# Shaping a nanobody against Darcynin

Our target is the bacterial protein Darcynin: MSTEPQTMTLFMLVRTTPAWLALAPKDRFAFFDAHIDPLLAAQPAVKLRFYDAEFYDARVSDVLVWETADQAAYRAIVEGLRETPFWDHYFHIVDIIPAIENAYADHYDAKLIGAAA

Our starting nanobody, numbered sequentially along its chain, is: QVQLQESGGGLVQAGGSLRLSCAASGSSISKFSLGWYRQAPGKLRELVAAISPTGIPYYADSVKGRFTISRDNAKNTVYLQMNSLKAEDTAVYYCNARVFVERGYYSYWGQGTQVTVSS

Co-folded model of the target and the binder:
């Protein structure tokens, strides 16, 4: 077992709802600024990136990629998200897939998959 | 791309005051949420204060009533007025700017400025 904090990546698969799609862009930004940004601000150990998926998958509109070694920080953000209209009003949460980068290589002290020789 | 540069740190006696400034370049900060964070040796970086694009502030409980965050969009600058300083406030203070746009979330950090509060 590693003695170092393990960085985990959590792929949150979401689908926009009609309620979200009915918002003007300025109201979408205002929603993030008022409700989502404070959650992220409180947890600087957690990084977030958005990926558009709507052109490639009919079930999923976006993939939110969360990265952190502090799982309590991630959980605090998720608890906060569930208290806002983000959760199941503007976005349906399709799935959350937790993953650890290169866990196989780290376990066997092996070269990273795809790394240049 | 936004570059952030903190200034105003230094050594101050307990009970004293400092004003931190963070100058931004590369883009206007008018649409950004801005924040001040601090990190003491051996501790995780923590939020001290944040201010929304429309001027709504938020403070950590440990600094409420003592610290004031403000923004001057015309000068592309965010400030942290720190009053009634305590030894526990000793840390490196970092400026942060965050924005949600149609295709992403961006976050930028300054280099930090040291604040040392002596008793």

Every structure here is a prediction, and the effect of each substitution is judged from the computed interface rather than measured.

## Round 1: S33→H

We begin in the nanobody's CDR1, where S33 makes a hydrogen bond to the target's D37, and we replace it with histidine. The variant scores far below the starting design, which remains our reference, the best design so far. No reliable binding pose emerges, so we have no new contacts to inspect. Perhaps the ring is too bulky for a spot where a small hydroxyl meets the aspartate.

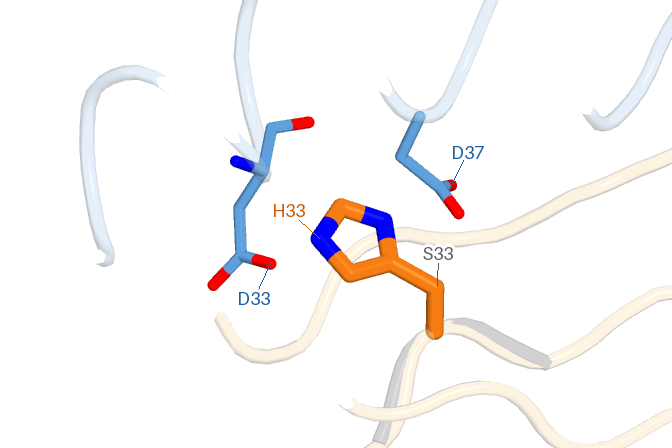
S33→H laid onto the reference pose, with the old side chain in gray, the new one in orange, and target D33 and D37 in blue. These views use one predicted model apiece and draw its polar contacts as dashes; only those that persist from model to model count as bonds in the text.

## Round 2: R98→K + F100→Q

Now to CDR3. R98, which forms a salt bridge with target D37 and rests against target A41, becomes lysine. F100, which lies against target F32, becomes glutamine.

Predicted affinity falls sharply, and the nanobody's placement is uncertain. We have reshaped a charged group and swapped an aromatic ring for a polar amide, and either could be responsible.

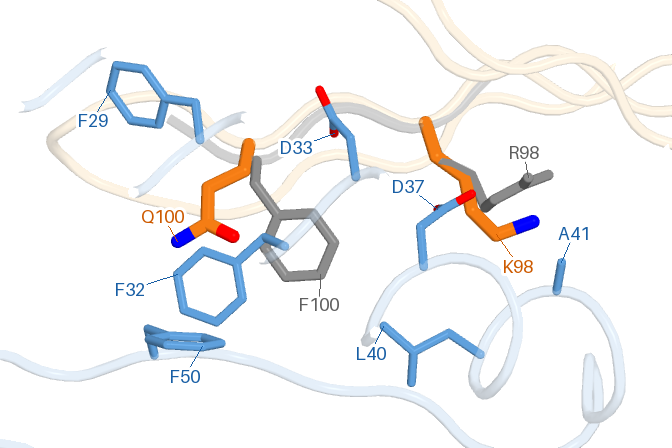
R98→K + F100→Q on the reference pose, near target F32, D37 and A41.

## Round 3: Y105→R

Further along CDR3, Y105 touches two target leucines, L40 in a helix and L48 in a strand. With arginine in its place, we get a far poorer predicted binder that has no well-defined pose. Leucines offer a charge nothing to pair with, so they probably favor the broad face of a ring.

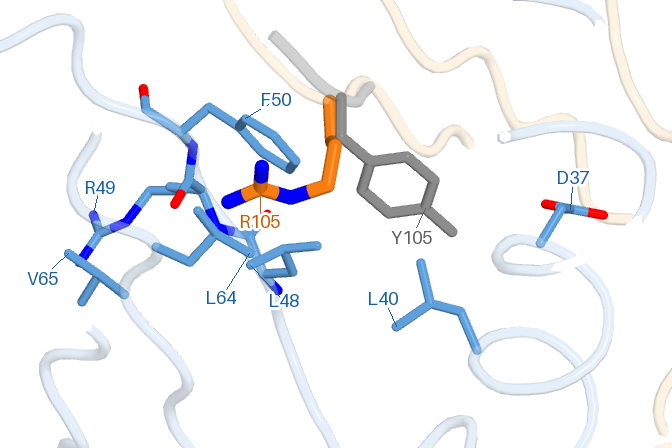
Y105→R overlaid on the reference pose, beside target L40, L48 and R49.

## Round 4: Y105→S

Suppose the same tyrosine, against target L40 and L48, becomes serine. This substitution is computed to be strongly unfavorable, and the binding geometry is unresolved. Serine retains a hydroxyl but has little reach or nonpolar surface. Taken with arginine, it suggests that neither length nor a hydroxyl alone can stand in for tyrosine.

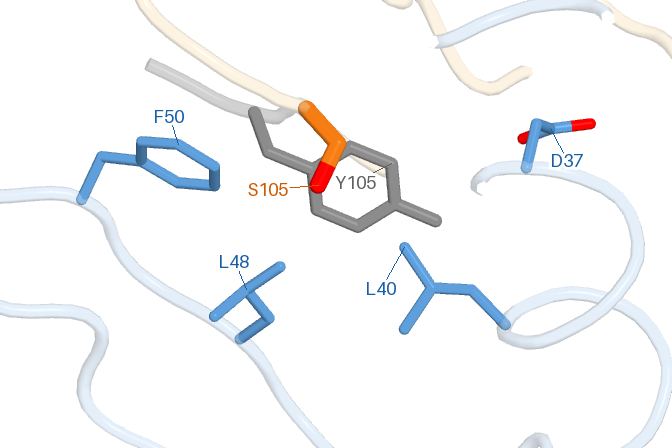
Y105→S on the reference pose, with target L40 and L48.

## Round 5: S33→V + P53→A + R98→L + Y105→V

Here four binder positions receive aliphatic side chains. S33 and R98 are the polar partners of target D37, P53 in CDR2 grazes target D33, and Y105 covers target L40 and L48.

Predicted affinity is far lower than the reference's, with no dependable pose. Valine and leucine side chains cannot hydrogen-bond to a carboxylate, so leaving target D37 unpaired is one plausible cost. Losing the tyrosine ring is another.

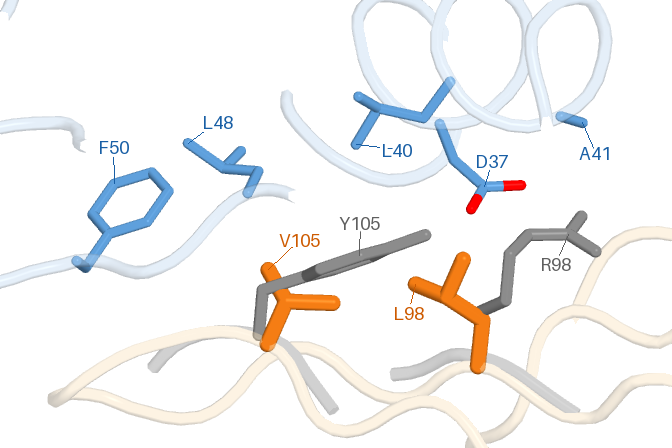
R98→L + Y105→V superimposed on the reference pose, near target D37, L40, A41 and L48.

## Round 6: V101→L + S107→N

These two CDR3 positions are peripheral: V101 only brushes target F29, and S107 has no consistent partner. We make them leucine and asparagine.

The variant scores below the reference, though by less than the earlier ones, and it cannot be placed with confidence. The sparse original contacts do not explain the loss.

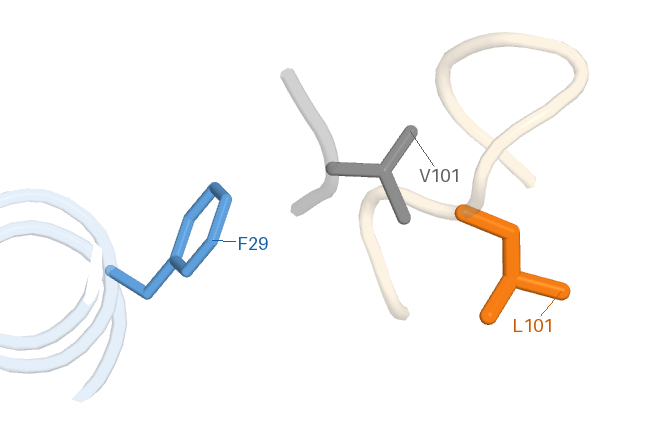
V101→L on the reference pose, next to target F29.

## Round 7: R98→K

Now we take the lysine substitution by itself, at the arginine that pairs with target D37 and leans on target A41. Predicted affinity falls steeply, and no clear pose remains.

So positive charge alone appears insufficient at this position. Arginine's flat guanidinium group reaches farther and can engage both oxygens of a carboxylate, a geometry lysine cannot copy. This substitution could account for round 2 even without the glutamine.

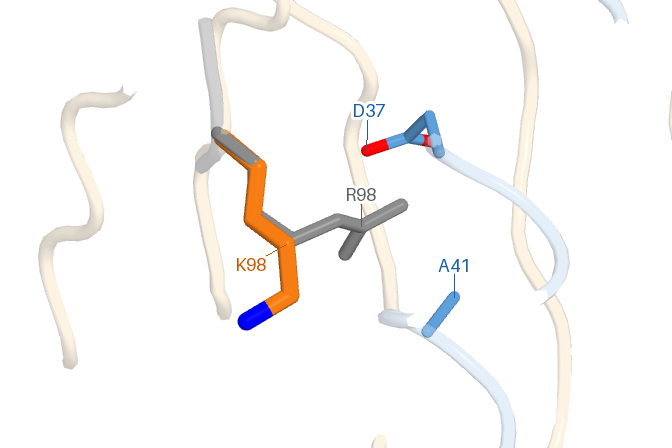
R98→K laid onto the reference pose, with target D37 and A41.

## Round 8: S33→H + R98→H + F100→G + R103→H

Histidine replaces S33 and R98, both partners of target D37, and also CDR3's R103, which forms a salt bridge with target D52. Glycine replaces F100, the ring against target F32.

The combination is computed to be highly unfavorable and yields no trustworthy complex. Histidine is short and mostly uncharged at neutral pH, so it is unlikely to sustain either salt bridge. But S33→H is already costly alone, and we cannot apportion the loss.

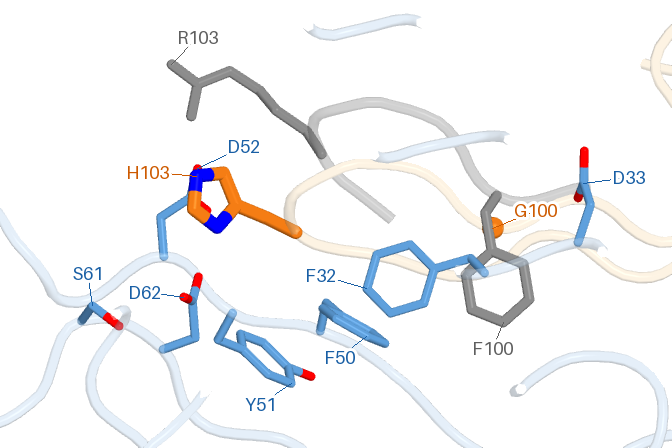
F100→G + R103→H on the reference pose, near target F32, F50 and D52.

## Round 9: F100→W + G104→A

What if we add bulk to CDR3? F100, against target F32, becomes tryptophan, while G104, in faint contact with target F50, becomes alanine.

This is a much poorer predicted binder, and its orientation is unsettled. The larger ring may not fit, or the loop may need a backbone shape that glycine adopts more easily than alanine.

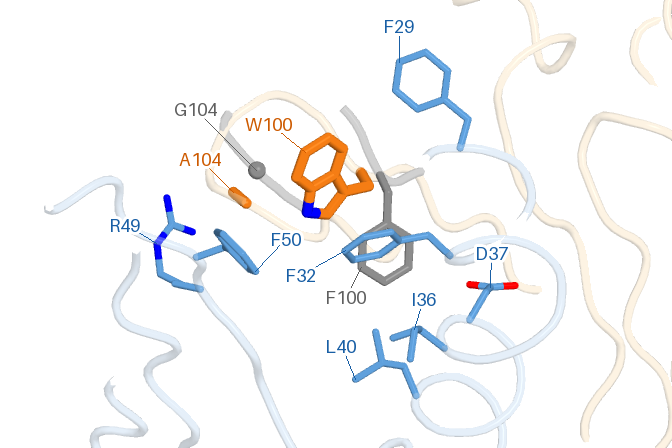
F100→W + G104→A, with target F32, I36, L40 and F50.

## Round 10: S33→R + F100→L

We put arginine at binder S33, the hydrogen-bond partner of target D37, and leucine at F100, the neighbor of target F32. The design scores far below the reference, without a credible pose.

Although arginine complements an aspartate in charge, it may crowd a site that binder R98 already occupies. Leucine, meanwhile, is hydrophobic but lacks phenylalanine's flat face.

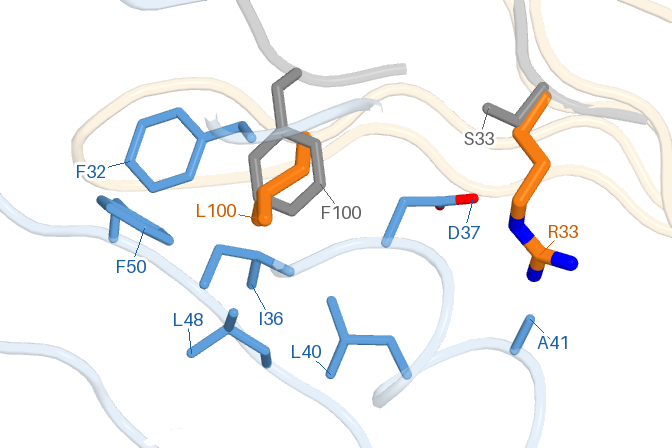
S33→R + F100→L overlaid on the reference pose, near target F32, I36 and D37.

## Round 11: S33→D + E102→D

This time S33, beside target D37, becomes aspartate. So does CDR3's E102, which lightly touches target F29.

Predicted affinity is much lower, and the model cannot settle on an arrangement. Repulsion between the new binder D33 and the target's acidic D33 and D37 is a reasonable guess, though the two substitutions are not separated here.

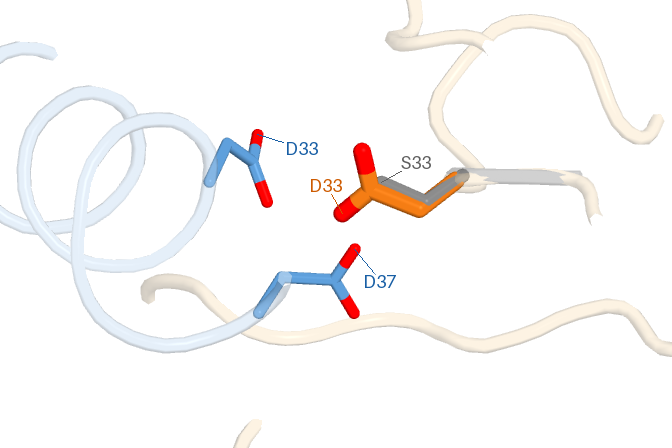
S33→D on the reference pose, with target D33 and D37.

## Round 12: R103→K + Y105→F

Lysine takes over from R103, the salt-bridge partner of target D52. Phenylalanine takes over from Y105, against target L40 and L48.

Even with charge and ring preserved, predicted affinity falls a long way, and the pose is unreliable. The tyrosine hydroxyl may matter, or the arginine's reach, or both.

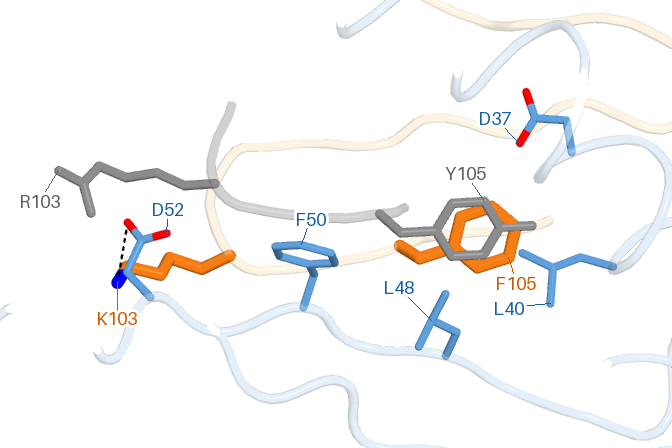
R103→K + Y105→F, with target D37, L40, L48 and D52.

## Round 13: P53→L + Y58→I

Let's turn to CDR2. P53, which just reaches target D33, becomes leucine. Y58, which has no stable contact, becomes isoleucine.

This variant scores above the reference and takes its place, so both substitutions carry forward. L53 now lies against target D33 and makes a backbone hydrogen bond with it, while I58 meets target P38. CDR2 seems to fit the target's helical surface more closely, and removing proline also frees a backbone NH. Both positions gain contacts, so we cannot credit just one.

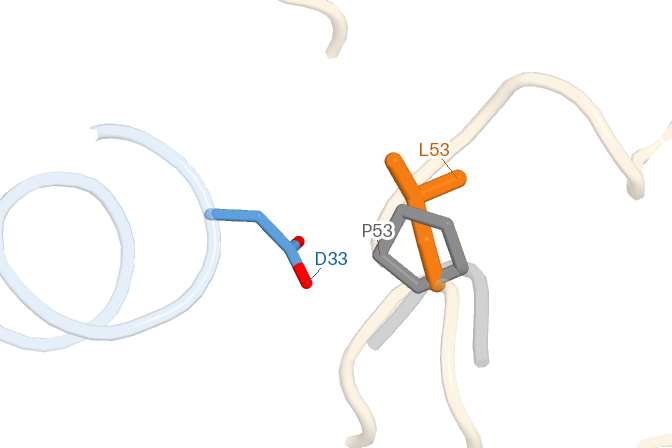
P53→L beside target D33.

## Round 14: R98→L + F100→W

In our new reference, R98 still pairs with target D37 and touches A41, while F100 sits among target F32, I36, D37, L40 and F50. We change them to leucine and tryptophan.

The result is a far poorer predicted binder with no convincing pose. Leucine cannot form the salt bridge, and tryptophan may overfill the space between helix and strand.

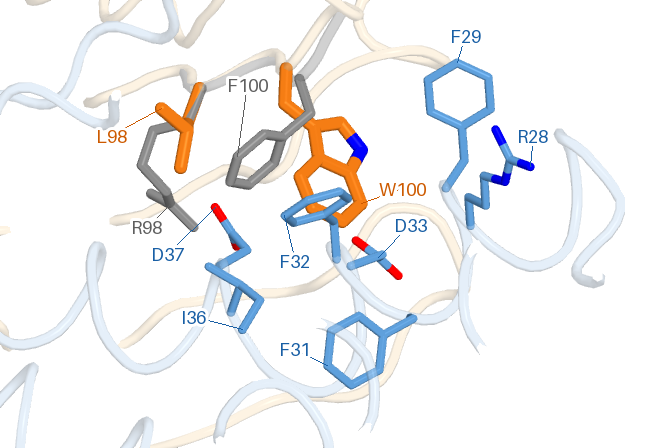
R98→L + F100→W on the reference pose, near target F29, F32, I36 and D37.

## Round 15: R98→K + F100→A + G104→H + Y105→F

All four substitutions lie in CDR3. R98 pairs with target D37, F100 occupies the patch around target I36, and G104 skims target F50. Y105 rests on target L40 and L48 and has a backbone hydrogen bond with R49.

Together they are computed to be very unfavorable, leaving the complex poorly defined. R98→K might suffice to explain that, given round 7, and trimming F100 to a methyl group probably sacrifices packing too.

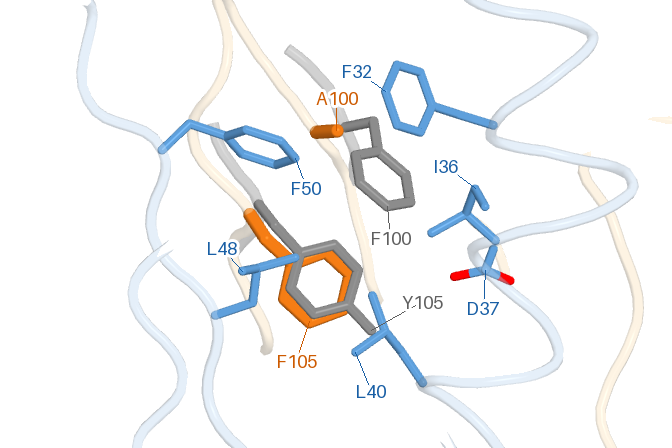
F100→A + Y105→F laid onto the reference pose, with target F32, I36, L40 and L48.

## Round 16: A50→G + T54→Q + F100→S + G104→L

In CDR2, A50 and T54 make glancing contacts with target A41 and D33, respectively, and become glycine and glutamine. In CDR3, serine replaces F100 in the target's hydrophobic patch, and leucine replaces G104 beside target F50.

Predicted affinity is far lower, and we get no firm placement. Serine would leave that patch largely uncovered, and leucine could strain the loop, but the CDR2 substitutions may also contribute.

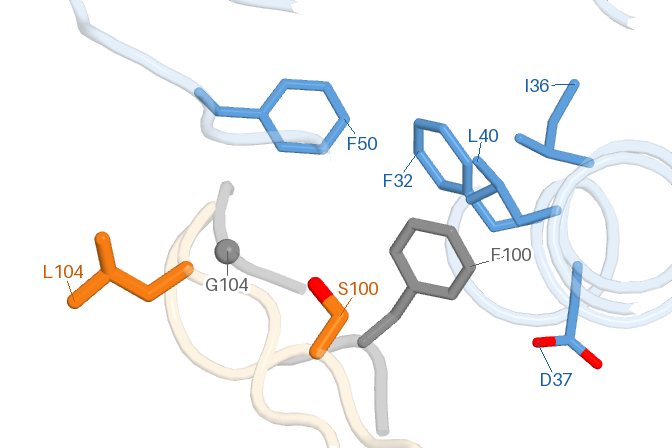
F100→S + G104→L on the reference pose, near target F32, I36, L40 and F50.

## Round 17: V101→T

Binder V101, at the fringe of target F29, becomes threonine, exchanging a methyl group for a hydroxyl. Predicted affinity rises, and T101 joins L53 and I58 in the reference.

Threonine itself only grazes target F29 and F50. Elsewhere, binder R103 gains a main-chain hydrogen bond to the backbone of target F50, and Y105 settles against target D37, while L53 loses its backbone hydrogen bond with target D33. The benefit may therefore be indirect: a similarly shaped but more polar residue could help CDR3 lie along the target's strand.

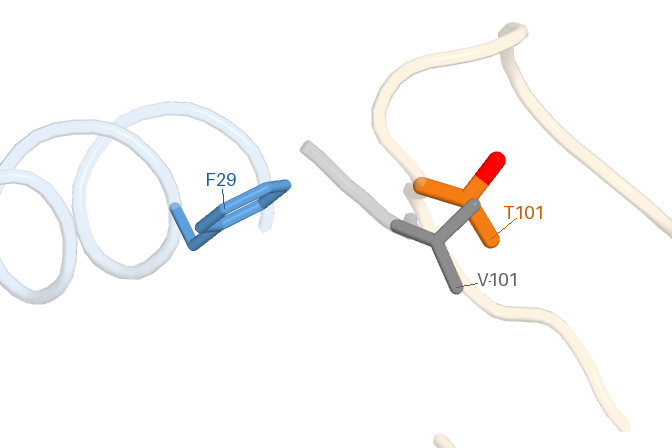
V101→T next to target F29.

## Round 18: F32→Y + L53→K + I56→T + E102→D

Binder F32 in CDR1 and I56 in CDR2, neither in steady contact with the target, become tyrosine and threonine. L53, against target D33, becomes lysine. E102, now resting on target F29, shortens to aspartate.

We get a better predicted binder, and all four substitutions enter the reference. K53 forms a salt bridge with target D33. Y32 and T56 still lack lasting contacts, and D102 only brushes target F29 and F50. Binder F100 gains packing against target F29, as does framework L47 against target A41.

The new charge pair is the most direct explanation, though it is not tested alone. Notice also that E102→D is tolerated here, which points toward S33→D as the trouble in round 11.

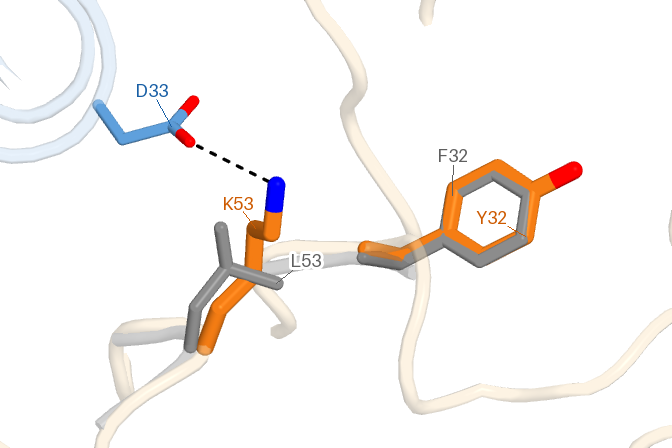
Binder F32→Y + L53→K, with target D33.

## Round 19: F100→Y + D102→L + Y105→I + Y106→E

Within CDR3, tyrosine replaces F100, which contacts target F29, F32, I36, D37, L40 and F50. Leucine replaces D102, at the edge of target F29 and F50. Isoleucine replaces Y105, which lies against target D37, L40 and L48, hydrogen-bonds to D37, and makes backbone hydrogen bonds with L48 and R49. Glutamate replaces Y106, which leans on target R49.

The variant scores below the reference, so none of these is kept. Y100 merely grazes target F29, as does L102. I105 touches target L48 and F50 but lacks the former hydrogen bonds, and E106 finds no regular partner, despite the positive charge of target R49. Binder R98 gains contact with target L40, while R103 loses its backbone bond to target F50. Possibly the added hydroxyl keeps ring 100 out of the hydrophobic patch, while the loss of the two tyrosines loosens the loop from the strand.

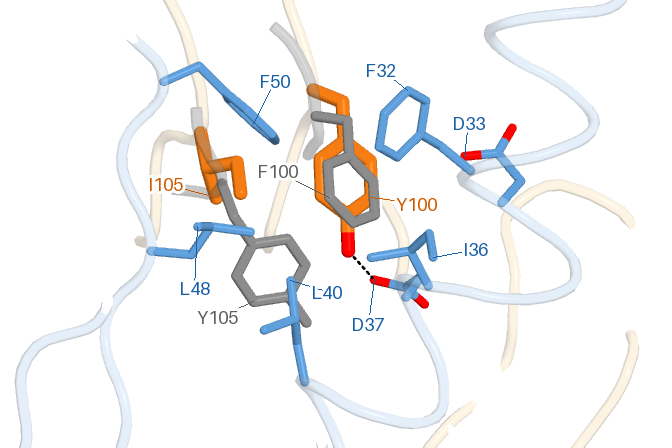
F100→Y + Y105→I, with target F32, D37, L40, L48 and F50.

## The resulting design: F32→Y + P53→K + I56→T + Y58→I + V101→T + E102→D

Our best design is the reference from round 18, and its predicted affinity is far higher than that of the starting nanobody. Its interface is modelled with confidence, and its sequence is: QVQLQESGGGLVQAGGSLRLSCAASGSSISKYSLGWYRQAPGKLRELVAAISKTGTPIYADSVKGRFTISRDNAKNTVYLQMNSLKAEDTAVYYCNARVFTDRGYYSYWGQGTQVTVSS

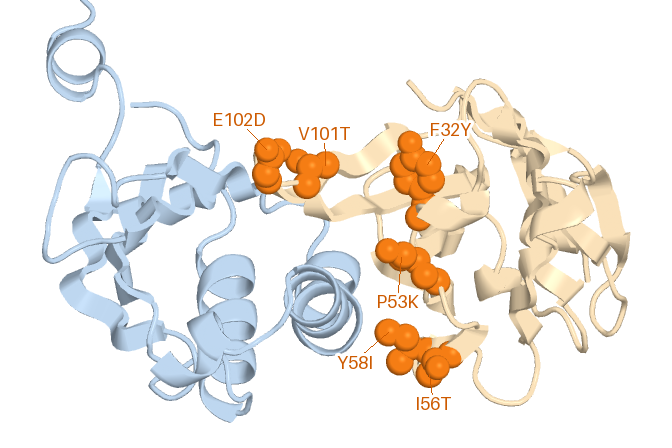
The whole final complex, with the target in pale blue, the binder in pale orange, and side chains that differ from the start as orange spheres.

## What Darcynin wants from a binder

The predictions favor a CDR3 that spans the target's helical surface and neighboring strand. They favor arginine at binder position 98 to pair with target D37, and tyrosine at 105 to cover target L40 and L48 and hydrogen-bond to D37. Single substitutions support both choices. Phenylalanine at 100 appears to suit the patch of target F29, F32, I36, L40 and F50, although we only ever change it alongside other residues.

Along the strand, the backbones of binder R103 and Y105 pair with those of target F50 and L48, and Y106 rests on target R49. Framework residues Y37, L47 and W109 together cover target A41, A42 and P44, and remain untested.

The computed gains come from around this core: threonine at binder position 101 and, as parts of combined substitutions, lysine at 53 facing target D33 and isoleucine at 58 on target P38.

The predictions argue against histidine in place of the binder's small S33, lysine at 98, and arginine or serine at 105. More tentatively, they discourage other replacements of S33, any other side chain at 100, and anything larger than glycine at 104. They favor preserving the central charge pair and aromatic rings while refining the contacts at the rim.